Engineer: The site on this PqqD family protein from an Omnitrophica bacterium combines a strand with a helical face that mixes greasy side chains and both signs of charge. How does a nanobody satisfy backbone groups, nonpolar surface and charges at once?

The target sequence is: MMMKKTMVLHKNPEMVTRVLGDETLLLPIYKRADEIKCIYSLNKVASEVWKMINSKRILSEIKKLILKKFDTTKKEVDKEMQKFLKDLRRIKAIK

The starting nanobody is: QVQLVESGGGLVQAGGSLRLSCAASGSSISNLDMGWYRQAPGKQREVVATSLTSGMTAYADSVKGRFTISRDNDKNTVDLQMNNLKPEDTADYYCRAIDYDADDGPEDYWGQGTQVTVSS

Predicted complex (target, then binder):
């Protein structure tokens, strides 16, 4: 599925965020006993993207903020953002 | 086809450390989800740690803070650093690769395993 630059991303409230030092953790709230209990850890860039998801910013605004904050290219941001958002959807961290 | 070979298992005292390594061949791991699983005698295989293609990592809550998964796309390896080992970490450890973009749907690859024994 292609990501639109005007897309607004929404965090799943059943994914709890916890910041521990330099590490950002995502902790799912498990409702079923048979669910695999995992804690997700975000790298530095992913942590910043996660902070920028607020149900108001469009995707292109997030990409611009990342380009300003990190020494990287637009092409690299587009590529890595697609991978990260795909993973966030698979683990149900965003809607 | 992806082939996975684990190494680094052995006997270690409680509180000690081991580093497991998984060497992949046949394809680059850069677009594969990679993970470590373990199976203790008489128990079901369980996830220990995964490294997603985005660089996100996941850990079983029983190992978070003690174990660290890392990948090296240049060496085509995925390592598991295991610190503060406990007797309950005793198990066969397996490397797993998942290709979610495979033509026939997600494809699953497993190594043959490496044995870790933690003595009290």
């Amino acid at each position: 599925m292609m990501m639109k630059k005007t897309m607004v991303l929404h965090k799943n409230p059943e994914m709890v965020t916890r910041v521990l030092g330099d590490e950002t953790l995502l902790l799912p709230i498990y409702k079923r006993a048979d669910e695999i209990k995992c804690i997700y850890s975000l790298n530095k860039v992913a942590s910043e993207v996660w902070k920028m998801i607020n149900s108001k910013r469009i995707l292109s605004e997030i990409k611009k903020l990342i380009l300003k904050k990190f020494d990287t290219t637009k092409k690299e941001v587009d590529k890595e953002m697609q991978k990260f958002l795909k993973d966030l959807r698979r683990i149900k961290a965003i809607k | 086809q992806v082939q996975l070979v684990e190494s680094g298992g052995g006997l270690v005292q409680a509180g000690g450390s081991l580093r497991l390594s998984c060497a992949a061949s046949g394809s680059s791991i850069s677009n594969l989800d990679m993970g470590w699983y373990r199976q203790a005698p008489g128990k079901q295989r369980e996830v220990v740690a995964t490294s997603l293609t985005s660089g996100m990592t996941a850990y079983a809550d029983s190992v978070k803070g003690r174990f660290t998964i890392s990948r090296d796309n240049d060496k085509n390896t995925v390592d598991l650093q295991m610190n503060n080992l406990k007797p309950e970490d005793t198990a066969d450890y397996y490397c797993r690769a998942i290709d979610y973009d495979a033509d026939d749907g997600p494809e699953d690859y497993w190594g043959q395993g490496t044995q870790v024994t933690v003595s009290s």

Analyst: None of these binders has been made or assayed, so structures and binding effects alike are predictions. Numbering runs sequentially along each chain, without an antibody scheme. The binder's CDR2 pairs with the target's strand at Ile39 and Ser41 and lies against its helix around Asp87, while CDR3 reaches the target's Lys86 and Arg90. Each variant is compared with the parent, the best design so far.

Engineer: The binder's Ser54, in CDR2, sits against the target's Lys83, Phe84 and Asp87, hydrogen bonding to Asp87 through both backbone and side chain. What happens to affinity with S54R?

Analyst: Predicted affinity falls sharply, and no reliable pose emerges. Arginine might pair with Asp87, but it is probably too bulky here and brings positive charge near Lys83.

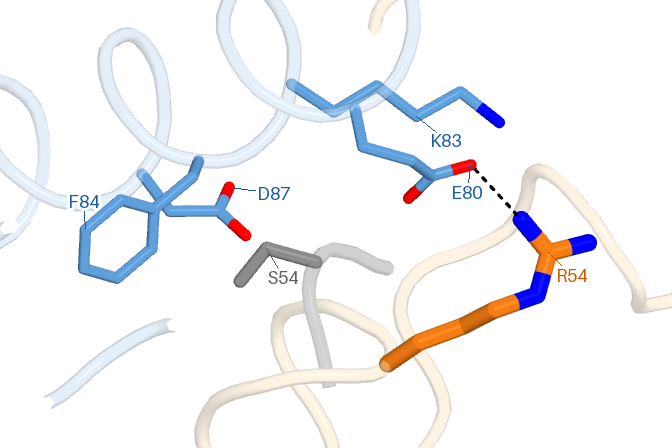
S54R near the target's Glu80, Lys83, Phe84 and Asp87, with the old side chain gray, the new one orange and target residues blue. The close-ups each come from a single predicted structure, whose polar contacts are dashed; the discussion ignores those that don't recur across predictions.

Engineer: The binder's Tyr59, in CDR2, pairs backbones with the target's Ile39, and Asp101, in CDR3, forms a salt bridge with Lys86. How does a variant with S54N, Y59R and D101E stack up against the parent?

Analyst: Far behind it in predicted binding. Its placement is uncertain, and the three mutations cannot be judged separately.

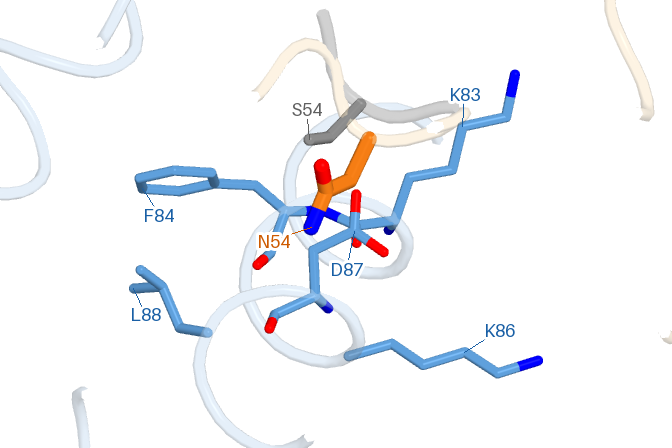
S54N laid onto the parent's pose, with the target's Lys83, Phe84 and Asp87.

Engineer: The binder's Asp33, in CDR1, pairs with the target's Arg90 but lies near the like-charged Asp87. Ala58, in CDR2, touches the target's Tyr40. Tell me what D33V, A58E and D101E together do to affinity.

Analyst: They raise it greatly in the prediction, making this the parent. Val33 has no steady contact, Glu58 lies against Cys38 and Tyr40 and hydrogen bonds to Tyr40, and Glu101 bridges both Lys86 and Arg90. The binder's Thr53 backbone and Met56 also gain contacts with Asp87. Relieved repulsion and longer reach may both help, but no mutation can take the credit alone.

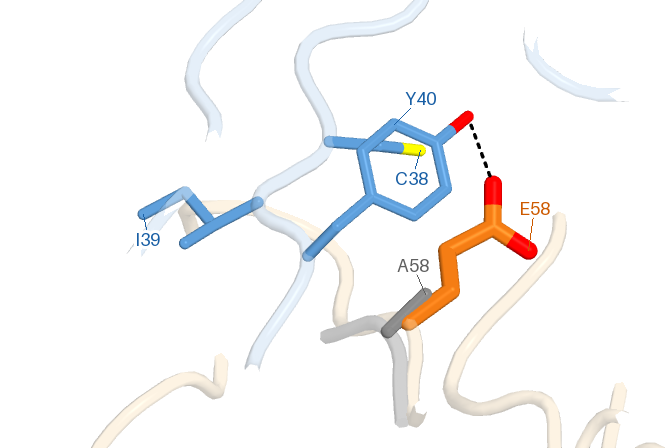
A58E beside the target's Cys38, Ile39 and Tyr40.

Engineer: The binder's Thr57, in CDR2, pairs backbones with the target's Ser41. What happens with T57S?

Analyst: Predicted affinity holds steady, so the parent stays. Serine keeps that hydrogen bond, suggesting threonine's methyl group adds little.

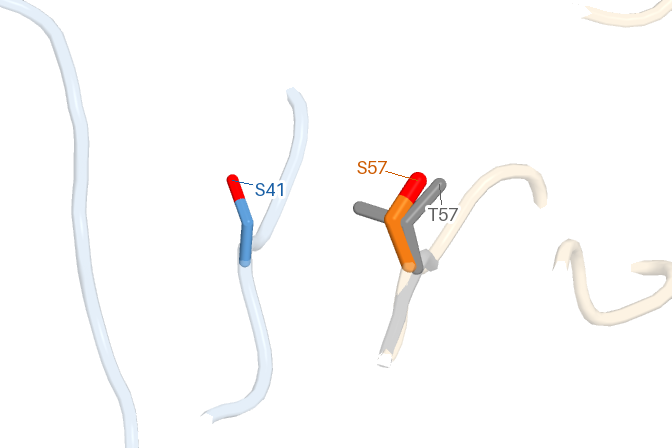
T57S beside the target's Ser41.

Engineer: How does E58D compare, shortening the binder side chain that meets the target's Cys38 and Tyr40?

Analyst: It is predicted to lag far behind, with no dependable pose. The charge is unchanged, so reach or shape probably matters.

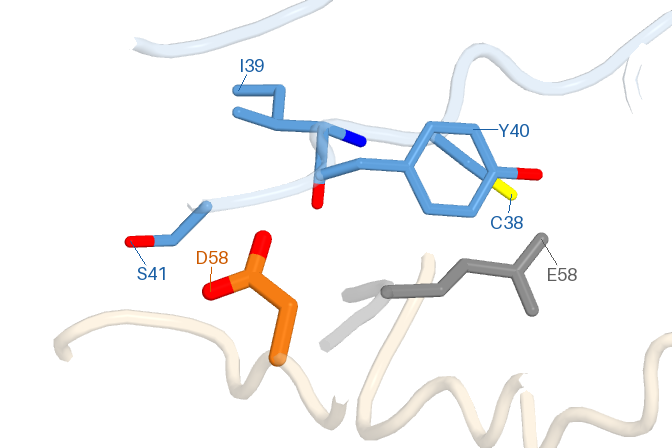
E58D with the target's Cys38, Ile39, Tyr40 and Ser41.

Engineer: In this parent, the binder's Ser54 still touches Lys83 and Phe84 and bonds to Asp87. Tell me what S54R does here.

Analyst: It lowers predicted affinity steeply, again without a settled pose. The mutations elsewhere apparently make no room for arginine.

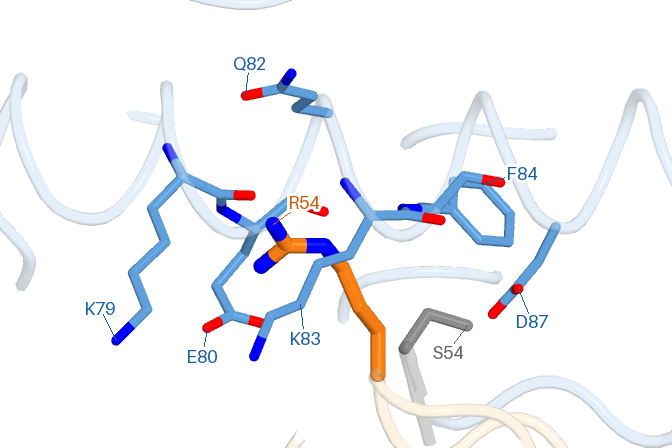
S54R laid onto the parent's pose, near the target's Glu80, Lys83, Phe84 and Asp87.

Engineer: The binder's Tyr100, in CDR3, rests against the target's Arg90. What happens with Y100K?

Analyst: Predicted affinity drops heavily, and the pose becomes uncertain. A ring can lie along arginine's flat charged group, whereas lysine likely meets repulsion from Arg90 and Lys86.

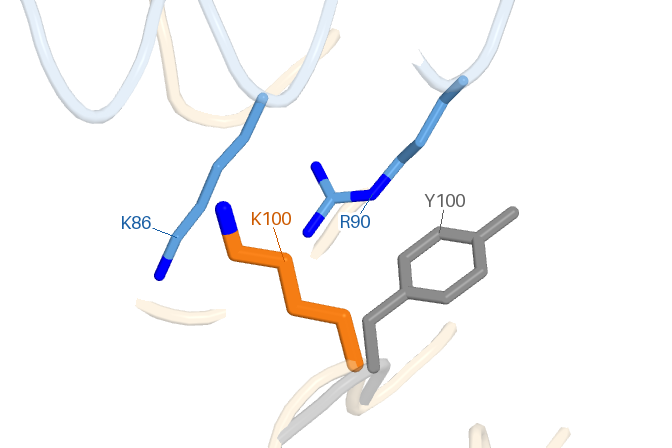
Y100K laid onto the parent's pose, with the target's Lys86 and Arg90.

Engineer: How does S54I stack up, replacing the binder hydroxyl that bonds to the target's Asp87?

Analyst: Behind the parent in the prediction. Ile54 touches Glu80, Lys83 and Phe84 and keeps the backbone bond to Asp87, but loses the side-chain bond. The binder's Asn31, Thr53 and Gly55 gain hydrogen bonds, while its Met56 leaves the target's Tyr40. The gains apparently cannot replace a small, well-placed hydroxyl.

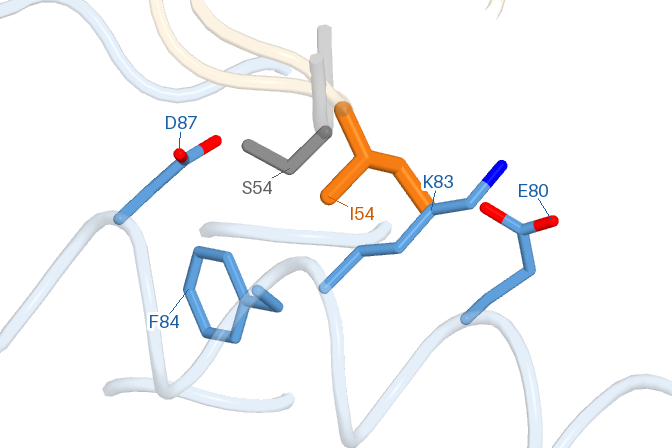
S54I among the target's Glu80, Lys83, Phe84 and Asp87.

Engineer: The binder's Tyr59 holds the target's Ile39 through its backbone. Tell me what Y59L does to affinity.

Analyst: It leaves predicted affinity about unchanged, and the parent stands. The backbone bond survives, so the ring seems dispensable. The binder's Lys64 loses its salt bridge to the target's Glu23 at no evident net cost.

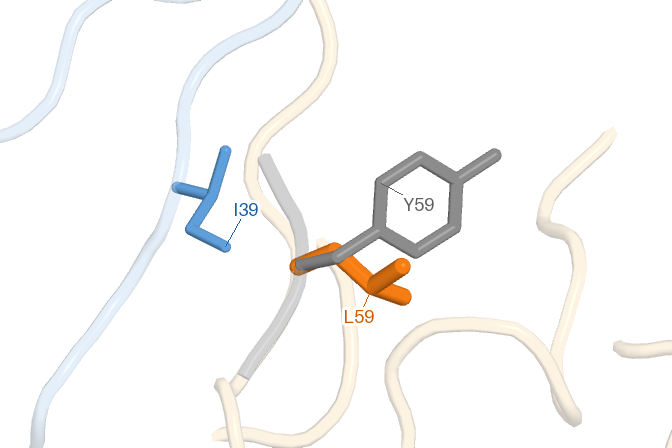
Y59L beside the target's Ile39.

Engineer: What happens with S54D, Y100N and E101T, replacing the binder residues that engage the target's Asp87, Arg90 and Lys86?

Analyst: Predicted affinity falls a long way, with no convincing pose. An acid facing Asp87, a missing ring and lost salt bridges could each contribute.

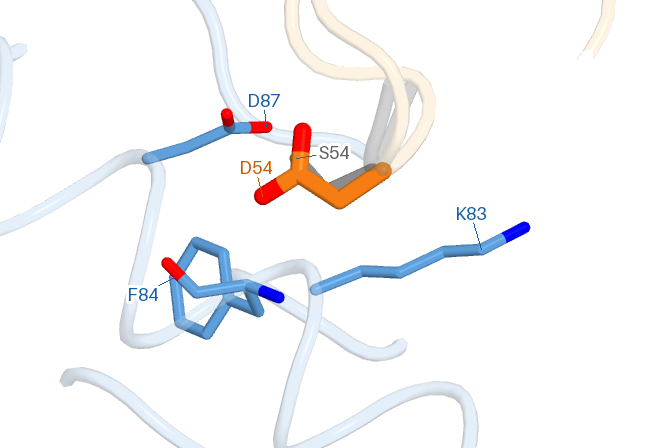
S54D laid onto the parent's pose, with the target's Lys83, Phe84 and Asp87.

Engineer: The binder's Gly55, in CDR2, only grazes the target's Asn43, while Glu58 bonds to Tyr40 and Tyr100 meets Arg90. How does the G55N, E58R and Y100F variant compare?

Analyst: Far behind in computed binding, and it cannot be placed reliably. Glycine may allow a loop shape that other residues resist, but that mutation is not isolated.

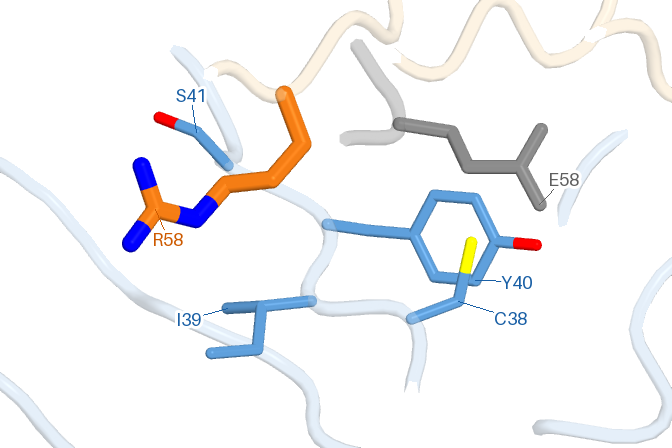
E58R with the target's Cys38, Ile39, Tyr40 and Ser41.

Engineer: Tell me what E58V does, given the binder glutamate's contacts with Cys38 and Tyr40.

Analyst: It lowers predicted affinity substantially. Valine still touches both target residues but cannot hydrogen bond to Tyr40. That loss, or its short, branched shape, may be responsible.

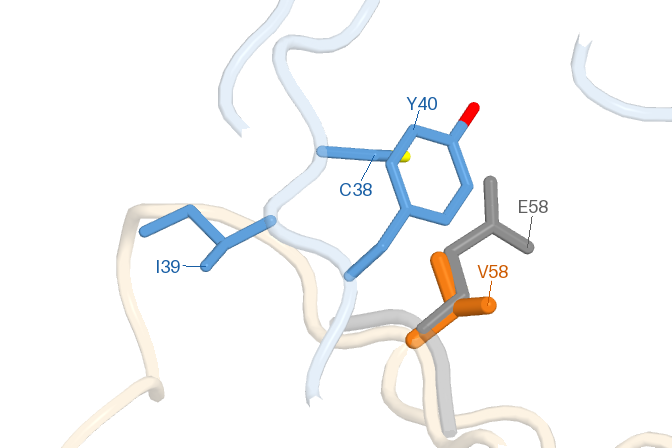
E58V against the target's Cys38, Ile39 and Tyr40.

Engineer: What happens with E58R, Y59F and Y100H, at the binder positions contacting the target's Tyr40, Ile39 and Arg90?

Analyst: Predicted affinity holds roughly steady, so the parent remains. Arg58 lies against Cys38 and Tyr40, Phe59 keeps the backbone pairing, and His100 rests on Arg90. The hydrogen bond to Tyr40 is therefore dispensable in this combination. Length may be what arginine and glutamate share, though the other mutations could be compensating.

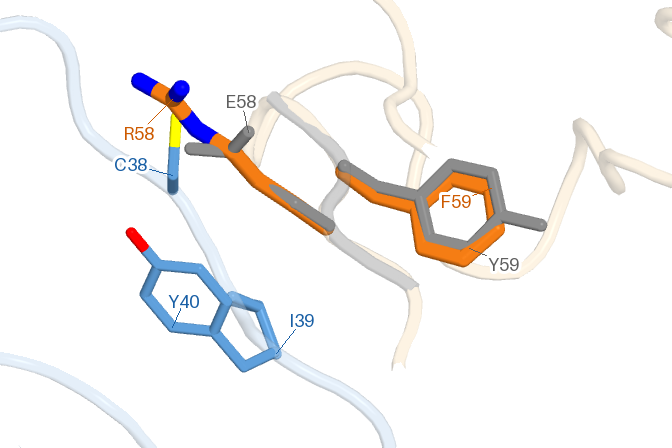
E58R and Y59F along the target's Cys38, Ile39 and Tyr40.

Engineer: How does a variant with S54N, G55A and Y59N stack up, altering the binder residues beside the target's Asp87, Asn43 and Ile39?

Analyst: Far behind in the prediction, with no trustworthy pose. Losing Ser54 is a plausible cause, given the single mutations there, but the other two may contribute.

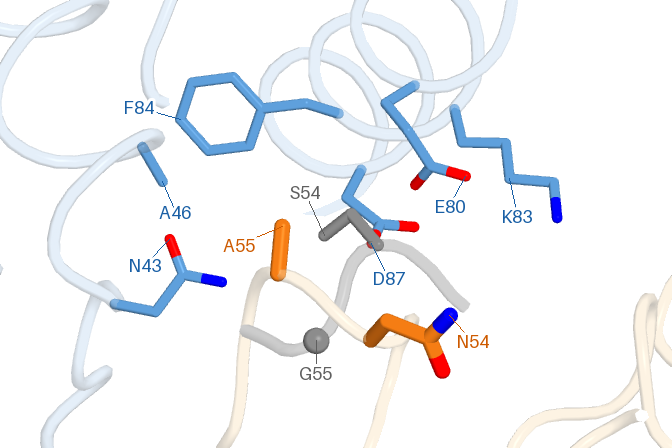
S54N and G55A near the target's Asn43, Lys83, Phe84 and Asp87.

Engineer: The binder's Ser30, in CDR1, brushes the target's Lys83. In CDR2, Leu52 leans on Asp87 and Thr57 pairs with Ser41. Tell me what S30Q, L52T and T57N do together.

Analyst: They lower predicted affinity greatly. Gln30 finds no lasting contact, Thr52 touches and hydrogen bonds to Asp87, and Asn57 keeps the strand pairing. However, the binder's Thr53 and Ser54 lose their backbone bonds to Asp87, and Glu58 loses its bond to Tyr40. The loop probably sits less well despite its new bond.

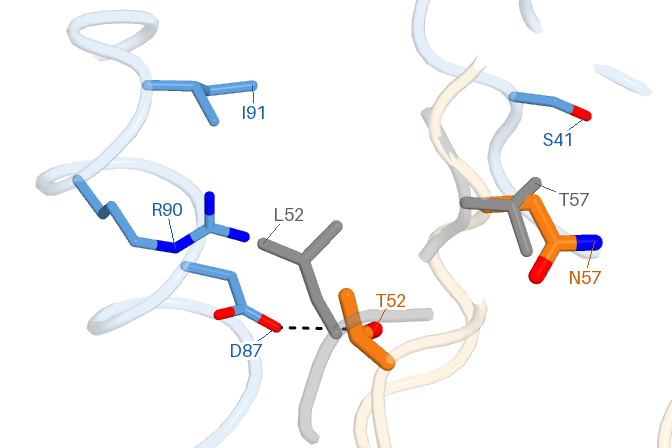
T57N and L52T with the target's Ser41, Asp87, Arg90 and Ile91.

Engineer: The binder's Leu52 touches only the target's Asp87. What happens with L52F?

Analyst: Predicted affinity rises, and this becomes the parent. Phe52 reaches Tyr40 and Ile91 as well as Asp87, likely filling nonpolar space between strand and helix. The binder's framework Glu46 also picks up the target's Ile36. The gain comes despite Met56 leaving Tyr40 and Phe84, and Thr53 losing its backbone bond to Asp87.

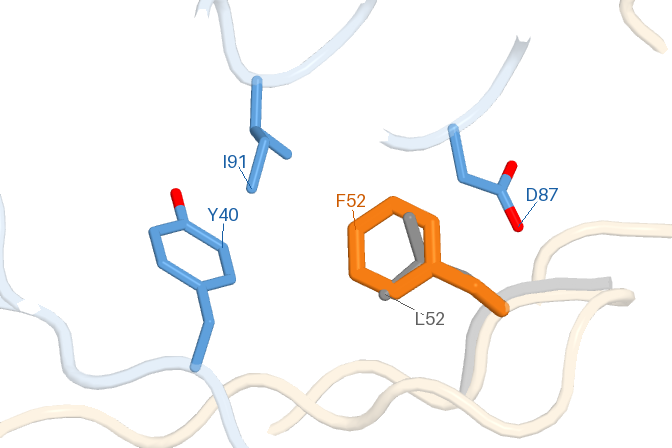
L52F among the target's Tyr40, Asp87 and Ile91.

Engineer: How does the F52L, S54E and Y100W variant compare, changing that ring along with the binder's serine at Asp87 and tyrosine at Arg90?

Analyst: It is predicted to trail badly, without a well-defined pose. Reverting to leucine presumably gives up the recent gain, and Glu54 may repel Asp87. Tryptophan's own effect is unknown.

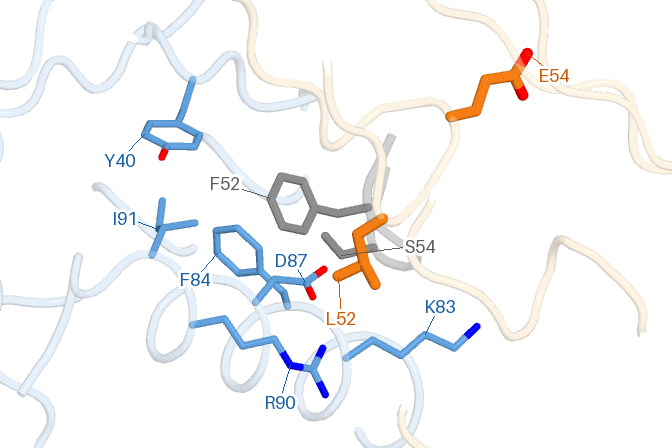
F52L and S54E laid onto the parent's pose, with the target's Tyr40, Lys83, Phe84, Asp87 and Ile91.

Engineer: Tell me what F52T alone does to affinity, replacing the binder ring that spans Tyr40, Asp87 and Ile91.

Analyst: It lowers it sharply in the prediction, leaving no credible pose. Threonine is probably too small and polar to fill that space.

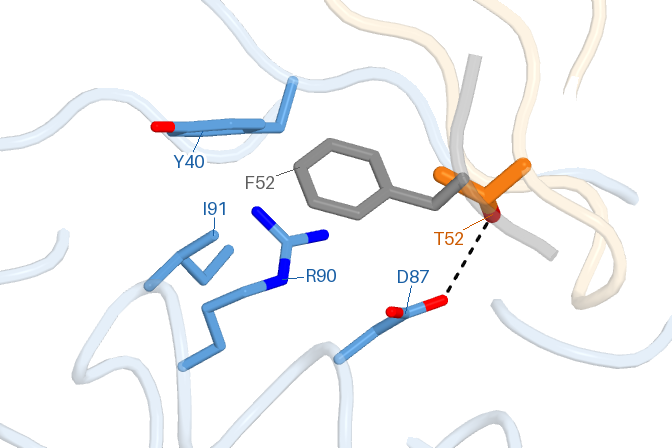
F52T with the target's Tyr40, Asp87, Arg90 and Ile91.

Engineer: Which design comes out best overall?

Analyst: The one carrying D33V, L52F, A58E and D101E. Its interface is modelled with confidence, and its predicted binding is far better than the starting nanobody's.

Its sequence is: QVQLVESGGGLVQAGGSLRLSCAASGSSISNLVMGWYRQAPGKQREVVATSFTSGMTEYADSVKGRFTISRDNDKNTVDLQMNNLKPEDTADYYCRAIDYEADDGPEDYWGQGTQVTVSS

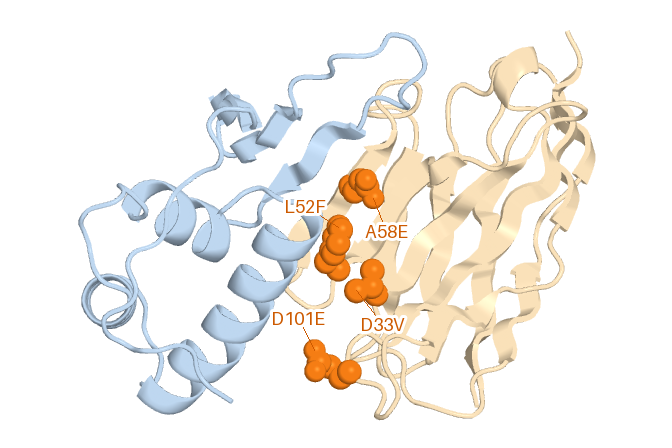
The whole final complex, with the target pale blue, the binder pale orange and side chains that differ from the start as orange spheres.

Engineer: So what does this target want from a binder?

Analyst: The predictions favor a CDR2 that joins strand to helix. Binder positions 57 and 59 supply backbone bonds to the target's Ser41 and Ile39 and tolerate some side-chain variation. Position 52 does best with a large nonpolar ring against Tyr40 and Ile91, beside Met56, which covers Leu42 and Ile91. Position 54 favors serine, small and able to bond to Asp87. Position 58 favors a long side chain over Cys38 and Tyr40, with glutamate the best supported.

In CDR3, the predictions favor a ring at 100 against the target's Arg90 and a glutamate at 101 reaching Lys86 and Arg90. That glutamate and the neutral Val33 are supported only as part of a combination. The predictions argue against bulk or charge at 54, threonine at 52, aspartate or valine at 58, and lysine at 100.